# Fitting a helical minibinder to a cupin barrel

The starting design is a 72-residue, three-helix minibinder that lies across the strands and neighbouring loops of the Cupin 2 conserved barrel domain protein from Aminomonas paucivorans. Every structure and binding outcome here is computed, not measured.

Target sequence: MEERTVRAWTRAETERREGDPHPRFPGVTLKERADGAVRVLTVRVEPDREIGTHRHEREWEIHQVLEGRGCLETEEGTFPYEPGAGTRIPPRVSHRVAAGPEGLLLLAVFAPQDASA

Starting design: MSPYEKFAKEVMPTFKNILQELLEESKEKKARGDTTNVHTEEQLKQRYQDFKNGMEDLKKDPEFKEFIEKNQ

Structure prediction before any mutation:
């Protein structure tokens, strides 16, 4: 194997790929994909890290696991996360997402953020 | 347009774009010999269909329907 070509990304491409750190949970990165009537994110959780227990008062949260493995923990039970798994979390339901040794990449949708227009 | 239709109209194209980015990243990984989290086109088509089916099921959820109608 040999290095033939330097690969470089524009600053805008780098920002799109990396996302922003979660304000509360270390090792969690949020990348905003849409923020209109519905907020859509990709969420990356580093290996063995977590999105700690929290709840949303006024929005549904919908996940699909895109990469990695882990679980969603709620008072109703623990649900395995593996690629293709999907969940929906009603408002006011406390939940925690834990990543296994491979980490997690999730689609996360928050709806409705505020549907009056 | 119903609140659900507004919801779906924003989510599905955005998700398709996300999946296209994963496919492009997978091609870059393959080119450099990285086999971690490499997605095939067929896997990503399945992810899209699974999520679409999940959204159709969510549409039928009475708690979600009531929430969407109440908070529009």
């Amino acid at each position: 194997m040999e290095e033939r070509t330097v690969r470089a990304w524009t600053r805008a491409e780098t920002e799109r790929r990396e996302g922003d750190p979660h304000p509360r949970f270390p090792g969690v990165t949020l990348k905003e994909r849409a923020d209109g009537a519905v907020r859509v994110l990709t969420v990356r959780v580093e290996p063995d890290r977590e999105i700690g227990t929290h709840r949303h008062e006024r929005e549904w949260e919908i996940h699909q696991v895109l990469e990695g493995r882990g679980c969603l923990e709620t008072e109703e039970g623990t649900f395995p996360y593996e690629p293709g798994a999907g969940t929906r979390i009603p408002p006011r339901v406390s939940h925690r997402v834990a990543a296994g040794p491979e980490g997690l990449l999730l689609l996360a949708v928050f709806a409705p953020q505020d549907a009056s227009a | 347009m119903s609140p659900y239709e507004k919801f779906a109209k924003e989510v599905m194209p955005t998700f398709k774009n996300i999946l296209q980015e994963l496919l492009e990243e997978s091609k870059e990984k393959k080119a450099r010999g990285d086999t971690t989290n490499v997605h095939t086109e067929e896997q990503l088509k399945q992810r899209y269909q699974d999520f679409k089916n999940g959204m159709e099921d969510l549409k039928k959820d009475p708690e979600f329907k009531e929430f969407i109608e109440k908070n529009q």

Target residues are always marked as such; all others belong to the binder. Helix 1 sets Phe7, Val11 and Phe15 against a nonpolar surface that includes target Val38, Leu66, Leu107 and Val109. Helix 2 crosses target Ile62 and Gln64, and helix 3 gathers around target Trp60. Each candidate is built from the running best, initially this design, and its changes carry forward only if they improve the prediction.

## Around target Trp60 and the adjoining strands

Candidate 1 changes Arg32 to Glu and Phe67 to Met. Arg32 has no stable contact, while Phe67 nestles among target Arg58, Glu59, Trp60, Pro91, Ala111 and Pro112. Basically, the pair pushes predicted binding downward. Met67 retains only target Trp60 and Pro91, and Glu32 stays clear, so losing the broad ring is the likelier cause.

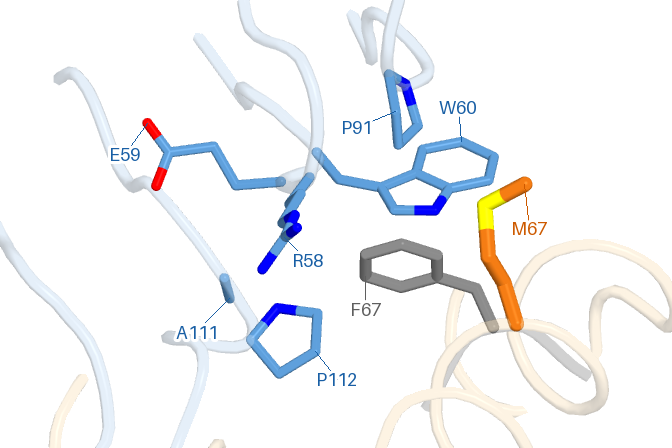
Phe67 to Met near target Trp60 and Pro91, with the old side chain gray, the new one orange and target residues blue. These views use one predicted model apiece and draw its polar contacts as dashes; the discussion ignores those that don't recur across predictions.

Candidate 2 changes Thr14 to Ala, Asn37 to Ser and Arg47 to Tyr. Thr14 touches target Arg33 and Val40, Asn37 meets target Glu67, and Arg47's backbone hydrogen-bonds to target Gln64. As modelled, this variant may well bind less tightly than the running best. Tyr47 keeps that bond and adds target Leu66, but Ala14 loses target Arg33 and Ser37 only grazes its partner. No single cause stands out.

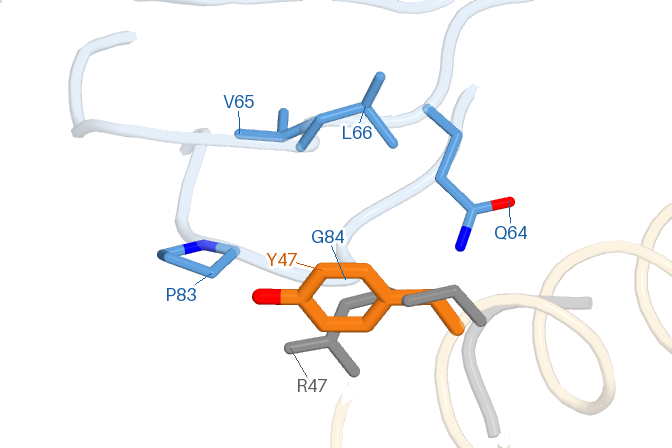
Arg47 to Tyr beside target Gln64, Leu66 and Pro83.

Candidate 3 changes Phe15 to Lys, Arg32 to Gln and Phe51 to Pro. The two rings together cover target Ile62, Gln64, Leu66 and Leu107; Arg32 is unengaged. As far as predicted binding goes, the set is severely detrimental. No reliable bound arrangement emerges. A charge on a nonpolar patch and a helix-breaking proline could each be responsible.

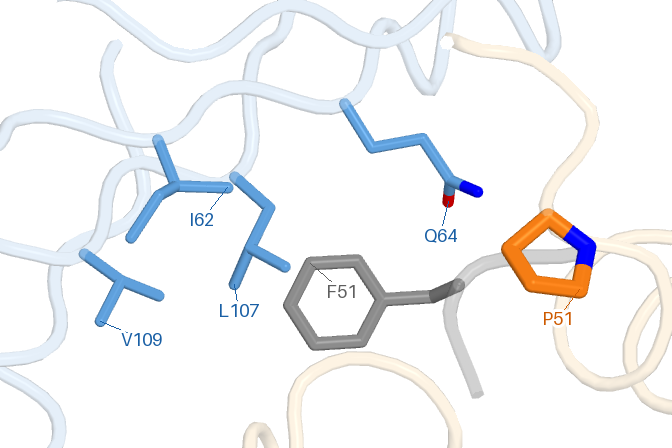
Phe51 to Pro, overlaid on the earlier pose, near target Ile62, Gln64 and Leu107.

Candidate 4 changes Glu28 to Gln, off the interface, and Phe64 to Val, where the ring rests on target Trp60. On assessment, the binder is predicted to underperform the running best. Val64 merely brushes target Arg88, and Leu58 loses target Ile62. Valine is probably too short to replace the packing between aromatic rings.

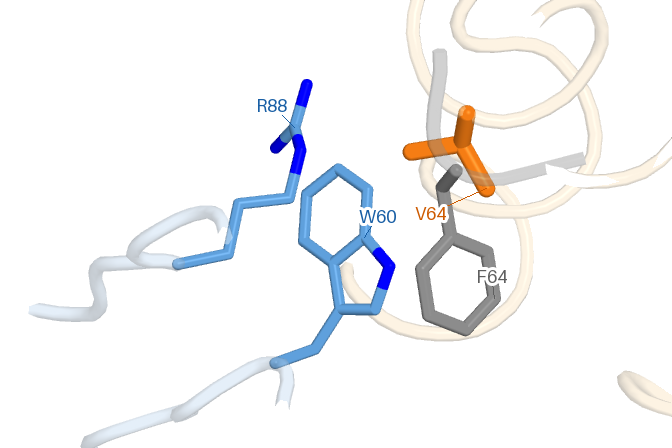
Phe64 to Val with target Trp60 and Arg88.

## Target Arg33, Arg88 and the surface between

Candidate 5 changes Glu21 to Ile, Glu28 to Ser and Asp57 to Glu. Glu21 forms a salt bridge with target Arg33, Glu28 is free, and Asp57 grazes target Arg88. The predicted effect on binding, judged against the running best, is neutral. The new residues make only glancing contacts, while Phe15 gains target Gln64. The lost bridge seems dispensable, or is offset here.

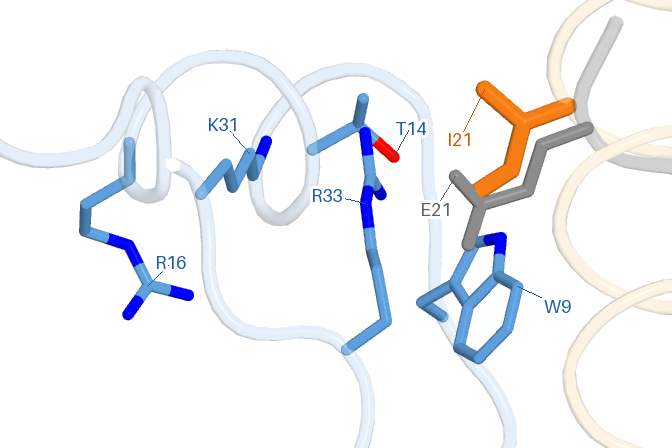
Glu21 to Ile near target Thr14 and Arg33.

Candidate 6 changes Ile18 to Tyr, Leu58 to Asn and Phe67 to Glu. Ile18 lies on target Arg33 and Thr42, Leu58 on target Trp60, Ile62 and Arg88, and Phe67 in its niche beside target Trp60. Overall, these changes push computed binding downward. Tyr18 adds target Leu66, but Asn58 keeps only target Arg88, now hydrogen-bonded, and Glu67 only target Trp60. Polar replacements apparently sacrifice too much packing.

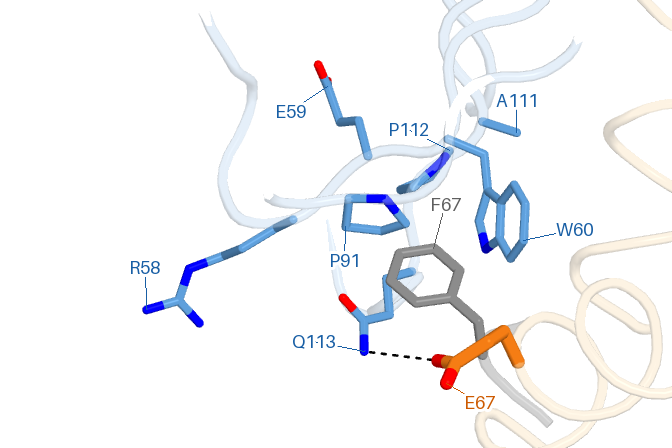
Phe67 to Glu among target Arg58, Glu59, Trp60 and Pro112.

Candidate 7 changes Glu10 to Lys, Leu19 to Phe and Phe51 to Leu. Glu10 hydrogen-bonds to the backbone of target Ala37 and Val38, Leu19 skims target Leu66, and Phe51 spans target Ile62, Gln64 and Leu107. The prediction is that this variant may well bind less tightly. Phe19 settles against target Leu66, but Leu51 keeps only target Gln64. Lys10 loses the backbone bonds, plausibly a cost of replacing an acceptor with a donor.

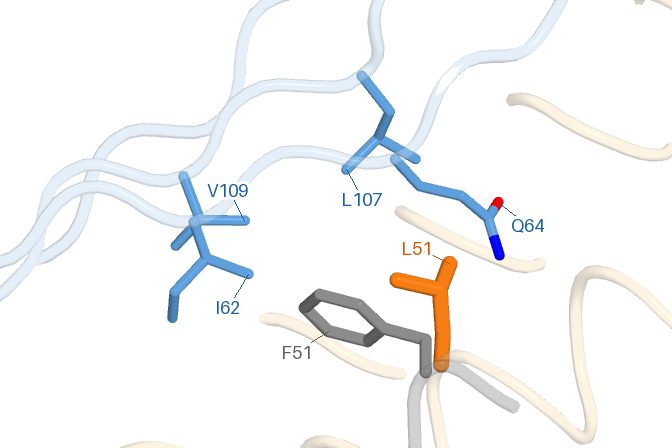
Phe51 to Leu facing target Ile62, Gln64 and Leu107.

Candidate 8 changes Glu63 to Gln and Phe67 to His, both at residues leaning on target Trp60. For binding the target, the pair is predicted to be beneficial, and it enters the running best. Gln63 keeps its contact, while His67 lies against target Arg58 and Trp60 and hydrogen-bonds to the former's backbone. Histidine may suit this loop edge by being both flat and polar, though neither change is isolated.

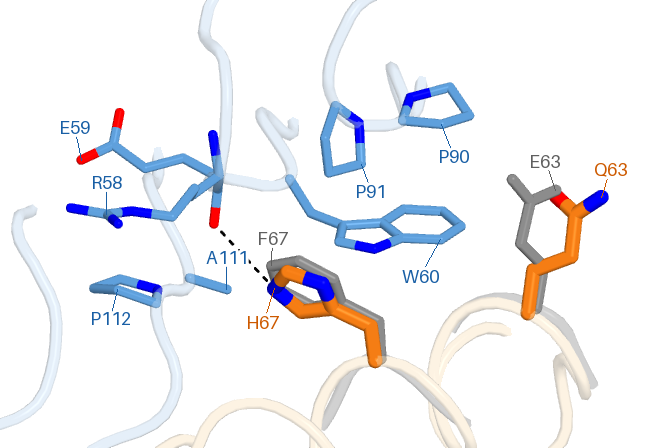
Phe67 to His and Glu63 to Gln around target Arg58, Trp60 and Pro91.

Candidate 9 changes Ile18 to Gln, Phe64 to Glu and Ile68 to Ser. Ile18 touches target Arg33 and Thr42, Phe64 now touches target Trp60 and Ala111, and Ile68 has no lasting partner. Once assessed, the binder falls far short of the running best in predicted binding. Gln18 hydrogen-bonds to both old partners, but Glu64 disengages and the binder shifts. Those bonds probably cannot repay the loss of so much hydrophobic surface.

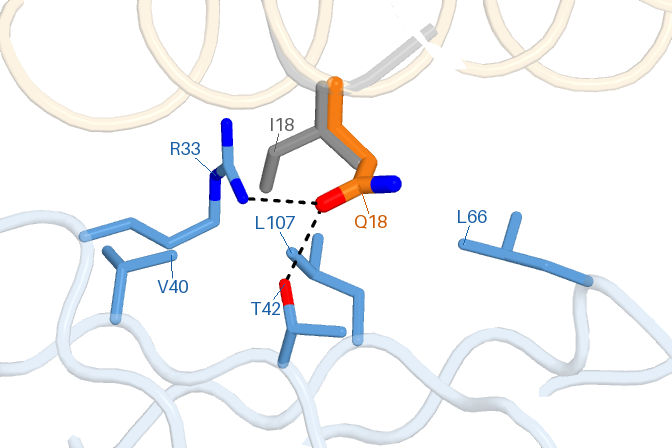
Ile18 to Gln beside target Arg33, Thr42 and Leu66.

## The target Val38 loop and the barrel face

Candidate 10 changes Lys6 to Val, Val11 to Ile and Asp57 to Arg. Lys6 brushes target Ala37, Val11 sits on target Val38 and Val109, and Asp57 grazes target Arg88. The expected effect on binding is a reduction. Val6 rests on target Ala37 and Ile11 keeps its partners, though Phe7 loses target Val109. Arg57 brings positive charge close to target Arg88, suggesting repulsion.

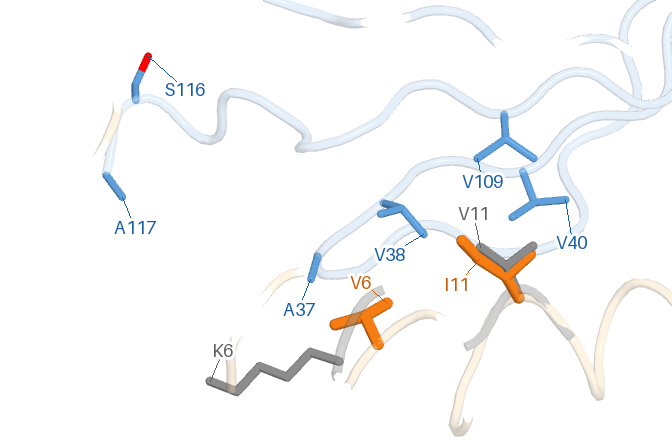
Val11 to Ile and Lys6 to Val near target Ala37, Val38 and Val109.

Candidate 11 changes Glu28 to Asp, Phe51 to Leu and Gln72 to Leu. Only Phe51 has steady partners, target Ile62, Gln64 and Leu107. Basically, predicted binding stays about where it is, so the changes are dropped. Leu51 retains just target Leu107, while Leu72 reaches target Ala37 and Val38. Either leucine is tolerable at position 51 or new contacts mask its cost.

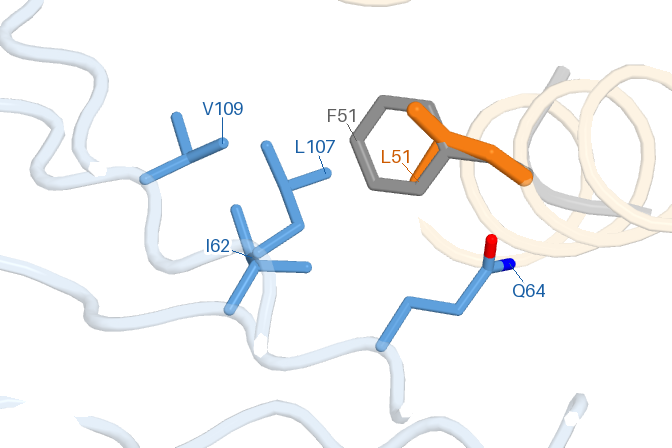
Phe51 to Leu with target Ile62, Leu107 and Val109.

Candidate 12 changes Glu10 to Asp, Glu28 to Asp and Leu58 to Tyr. Glu10 currently bonds to the backbone of target Gly36 and Ala37, Glu28 is free, and Leu58 meets target Trp60, Ile62 and Arg88. This variant may well hold the target less tightly, by the computed comparison. Asp10 touches target Val38 without those bonds, perhaps for lack of reach, and Tyr58 loses target Trp60. Either could matter.

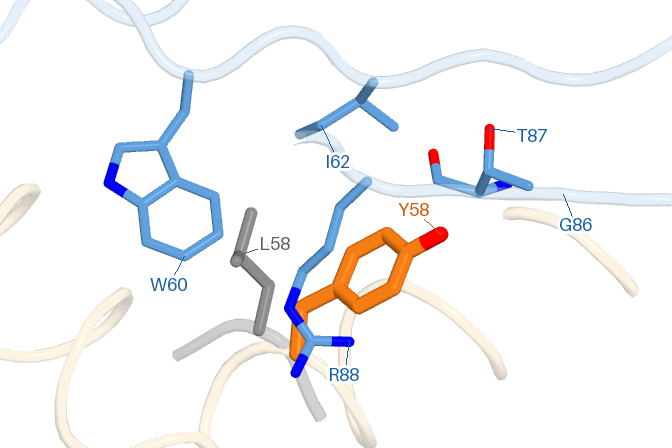
Leu58 to Tyr among target Trp60, Ile62 and Arg88.

Candidate 13 changes Thr14 to Ala, Thr36 to Lys and Gln63 back to Glu. Thr14 contacts target Arg33 and Val40, Thr36 has no regular partner, and Gln63 touches target Trp60. As far as modelled binding goes, the set is beneficial, and all three carry forward. Ala14 keeps only target Val40, Lys36 stays free and Glu63 retains target Trp60, which explains little. The gain may come from His67, whose backbone partners switch to target Ala111 and Gln113.

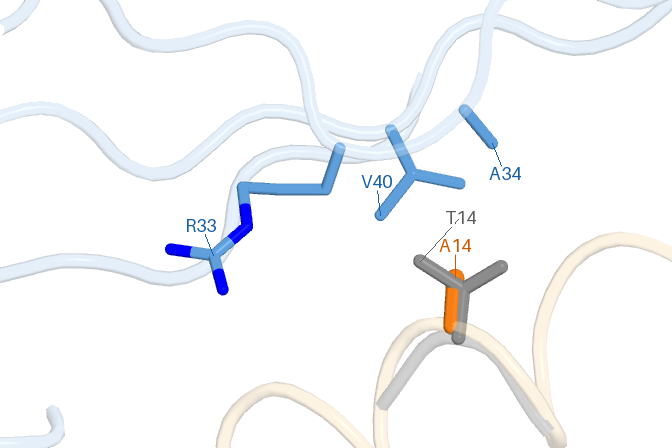
Thr14 to Ala near target Arg33, Ala34 and Val40.

Candidate 14 changes Glu10 to Phe, Ile18 to Asp and Glu63 to Phe. Glu10 bonds to the backbone of target Ala37 and Val38, Ile18 covers target Arg33 and Thr42, and Glu63 meets target Trp60. On assessment, the binder is expected to underperform the running best by a wide margin. It cannot be placed with confidence. Phenylalanine cannot supply glutamate's hydrogen bonds, and Asp18 puts charge at a packing position; both may contribute.

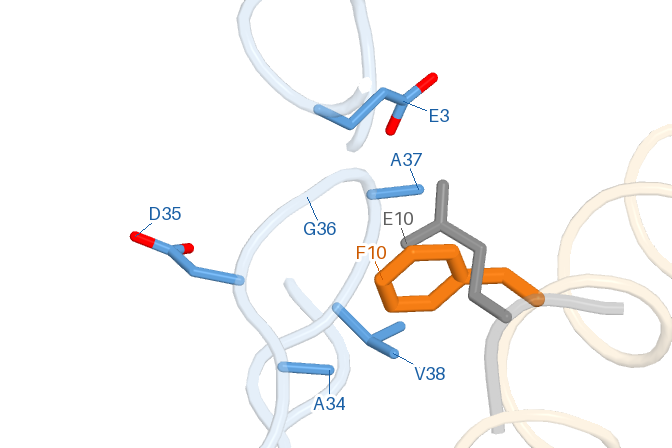
Glu10 to Phe beside target Gly36, Ala37 and Val38.

Candidate 15 changes Phe7 to Leu and Glu63 to Thr. Phe7 spans target Val38, Val109 and Ala111, and Glu63 touches target Trp60. Judged against the running best, the effect is a reduction in predicted binding. Thr63 keeps its partner, but Leu7 misses target Val109 and Phe64 loses target Ala111. The larger ring probably fills this nonpolar patch better.

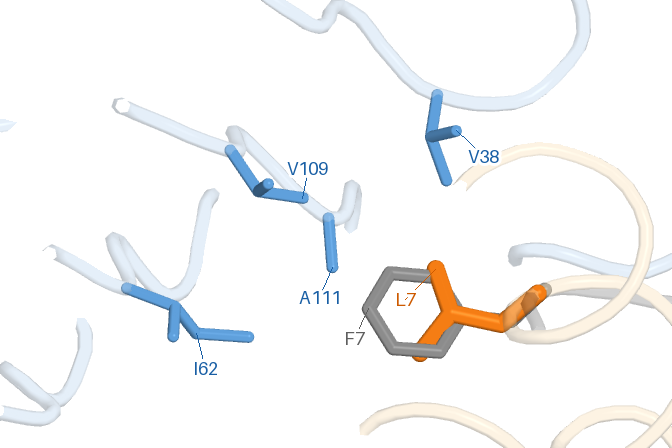
Phe7 to Leu among target Val38, Val109 and Ala111.

## The strand from target Gln64 to Leu66

Candidate 16 changes Ala14 to Ile, Arg47 to Tyr and Glu63 to Trp. Ala14 touches target Val40, Arg47 engages target Gln64, Pro83 and Gly84, and Glu63 meets target Trp60. In short, the set pushes predicted binding sharply downward. Ile14 adds target Ala34 and Trp63 adds target Pro90 and Pro91, but Tyr47, lying on target Leu66 and Gly84, loses the bond to target Gln64. Contacts elsewhere also lapse, so the combined bulk may disturb the fit.

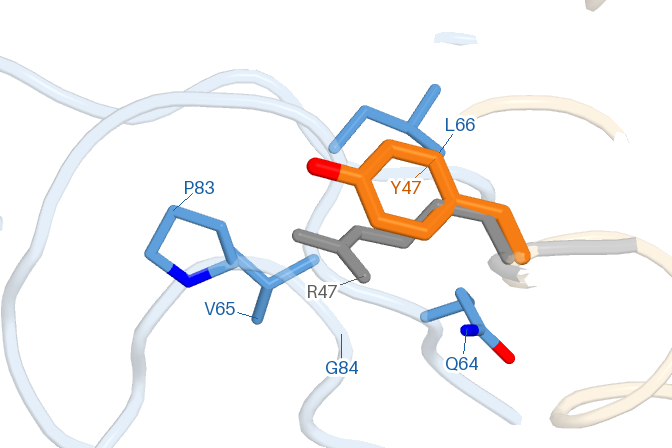
Arg47 to Tyr near target Gln64, Leu66 and Gly84.

Candidate 17 changes Ala14 to Val, Arg47 to Asn and Asp57 to Glu. Ala14 rests on target Val40, Arg47 on target Gln64, Pro83 and Gly84, and Asp57 skims target Arg88. As modelled, this variant may well bind more tightly, and it becomes the running best. Val14 adds target Arg33, Asn47 hydrogen-bonds to target Gln64 and the backbone of target Val65, and Glu57 remains peripheral. The short amide seems well matched to the strand, although valine's packing may share the credit.

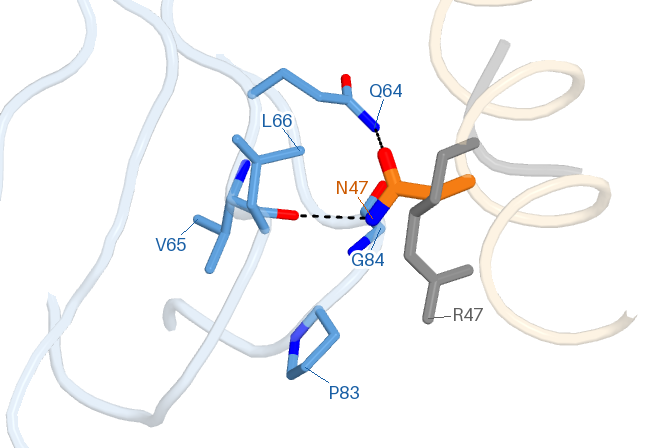
Arg47 to Asn alongside target Gln64, Val65 and Gly84.

Candidate 18 changes Phe15 to Leu, Asp61 to Glu and Phe64 to Leu. Phe15 covers target Gln64, Leu66 and Leu107, Asp61 forms a salt bridge with target Arg88, and Phe64 touches target Trp60 and Ala111. For predicted binding, the set is strongly detrimental. Leu15 makes only faint contact, Glu61 loses the bridge and Leu64 loses target Ala111. Preserving hydrophobicity and charge is apparently insufficient when shape and reach change.

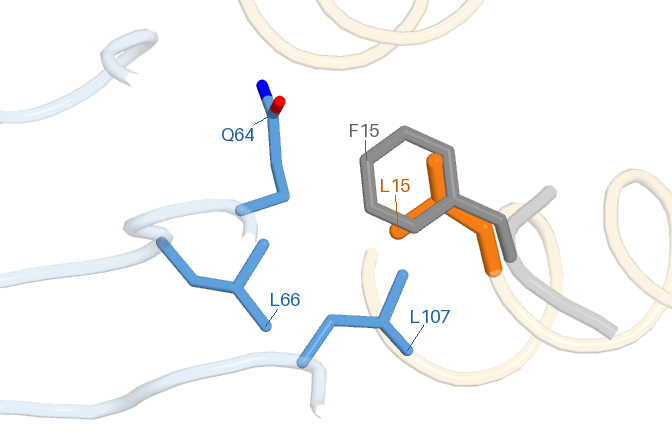
Phe15 to Leu facing target Gln64, Leu66 and Leu107.

## The whole interface

The overall best is candidate 17, with a confidently modelled interface and predicted binding far better than the start. It carries Thr14 to Val, Thr36 to Lys, Arg47 to Asn, Asp57 to Glu and Phe67 to His.

Final design: MSPYEKFAKEVMPVFKNILQELLEESKEKKARGDTKNVHTEEQLKQNYQDFKNGMEELKKDPEFKEHIEKNQ

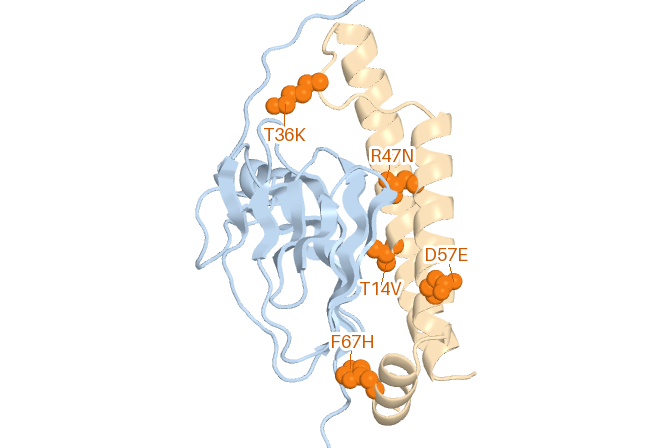
The final complex, with the target pale blue, the binder pale orange and side chains that differ from the start as orange spheres.

Because every candidate combines changes, preferences at single positions are inferences. The predictions favor an aromatic core: Phe7 over target Val38 and Val109, Phe15 over target Leu66 and Leu107, and Phe64 against target Trp60. Nonpolar Ile18, Phe51 and Leu58 support it, with some latitude for leucine at position 51, and a compact valine suits position 14.

Around that core, they favor polar groups that reach the target's backbone: Asn47 at target Val65 and His67 at target Ala111 and Gln113. They also favor keeping Asp61 and an acidic position 57 near target Arg88, and Glu10 by target Val38, although its backbone bonds are absent from the final model. They disfavor shrinking the core rings, placing charge or proline at nonpolar packing positions, adding bulk at positions 14, 47 and 63 together, and bringing a positive side chain close to target Arg88.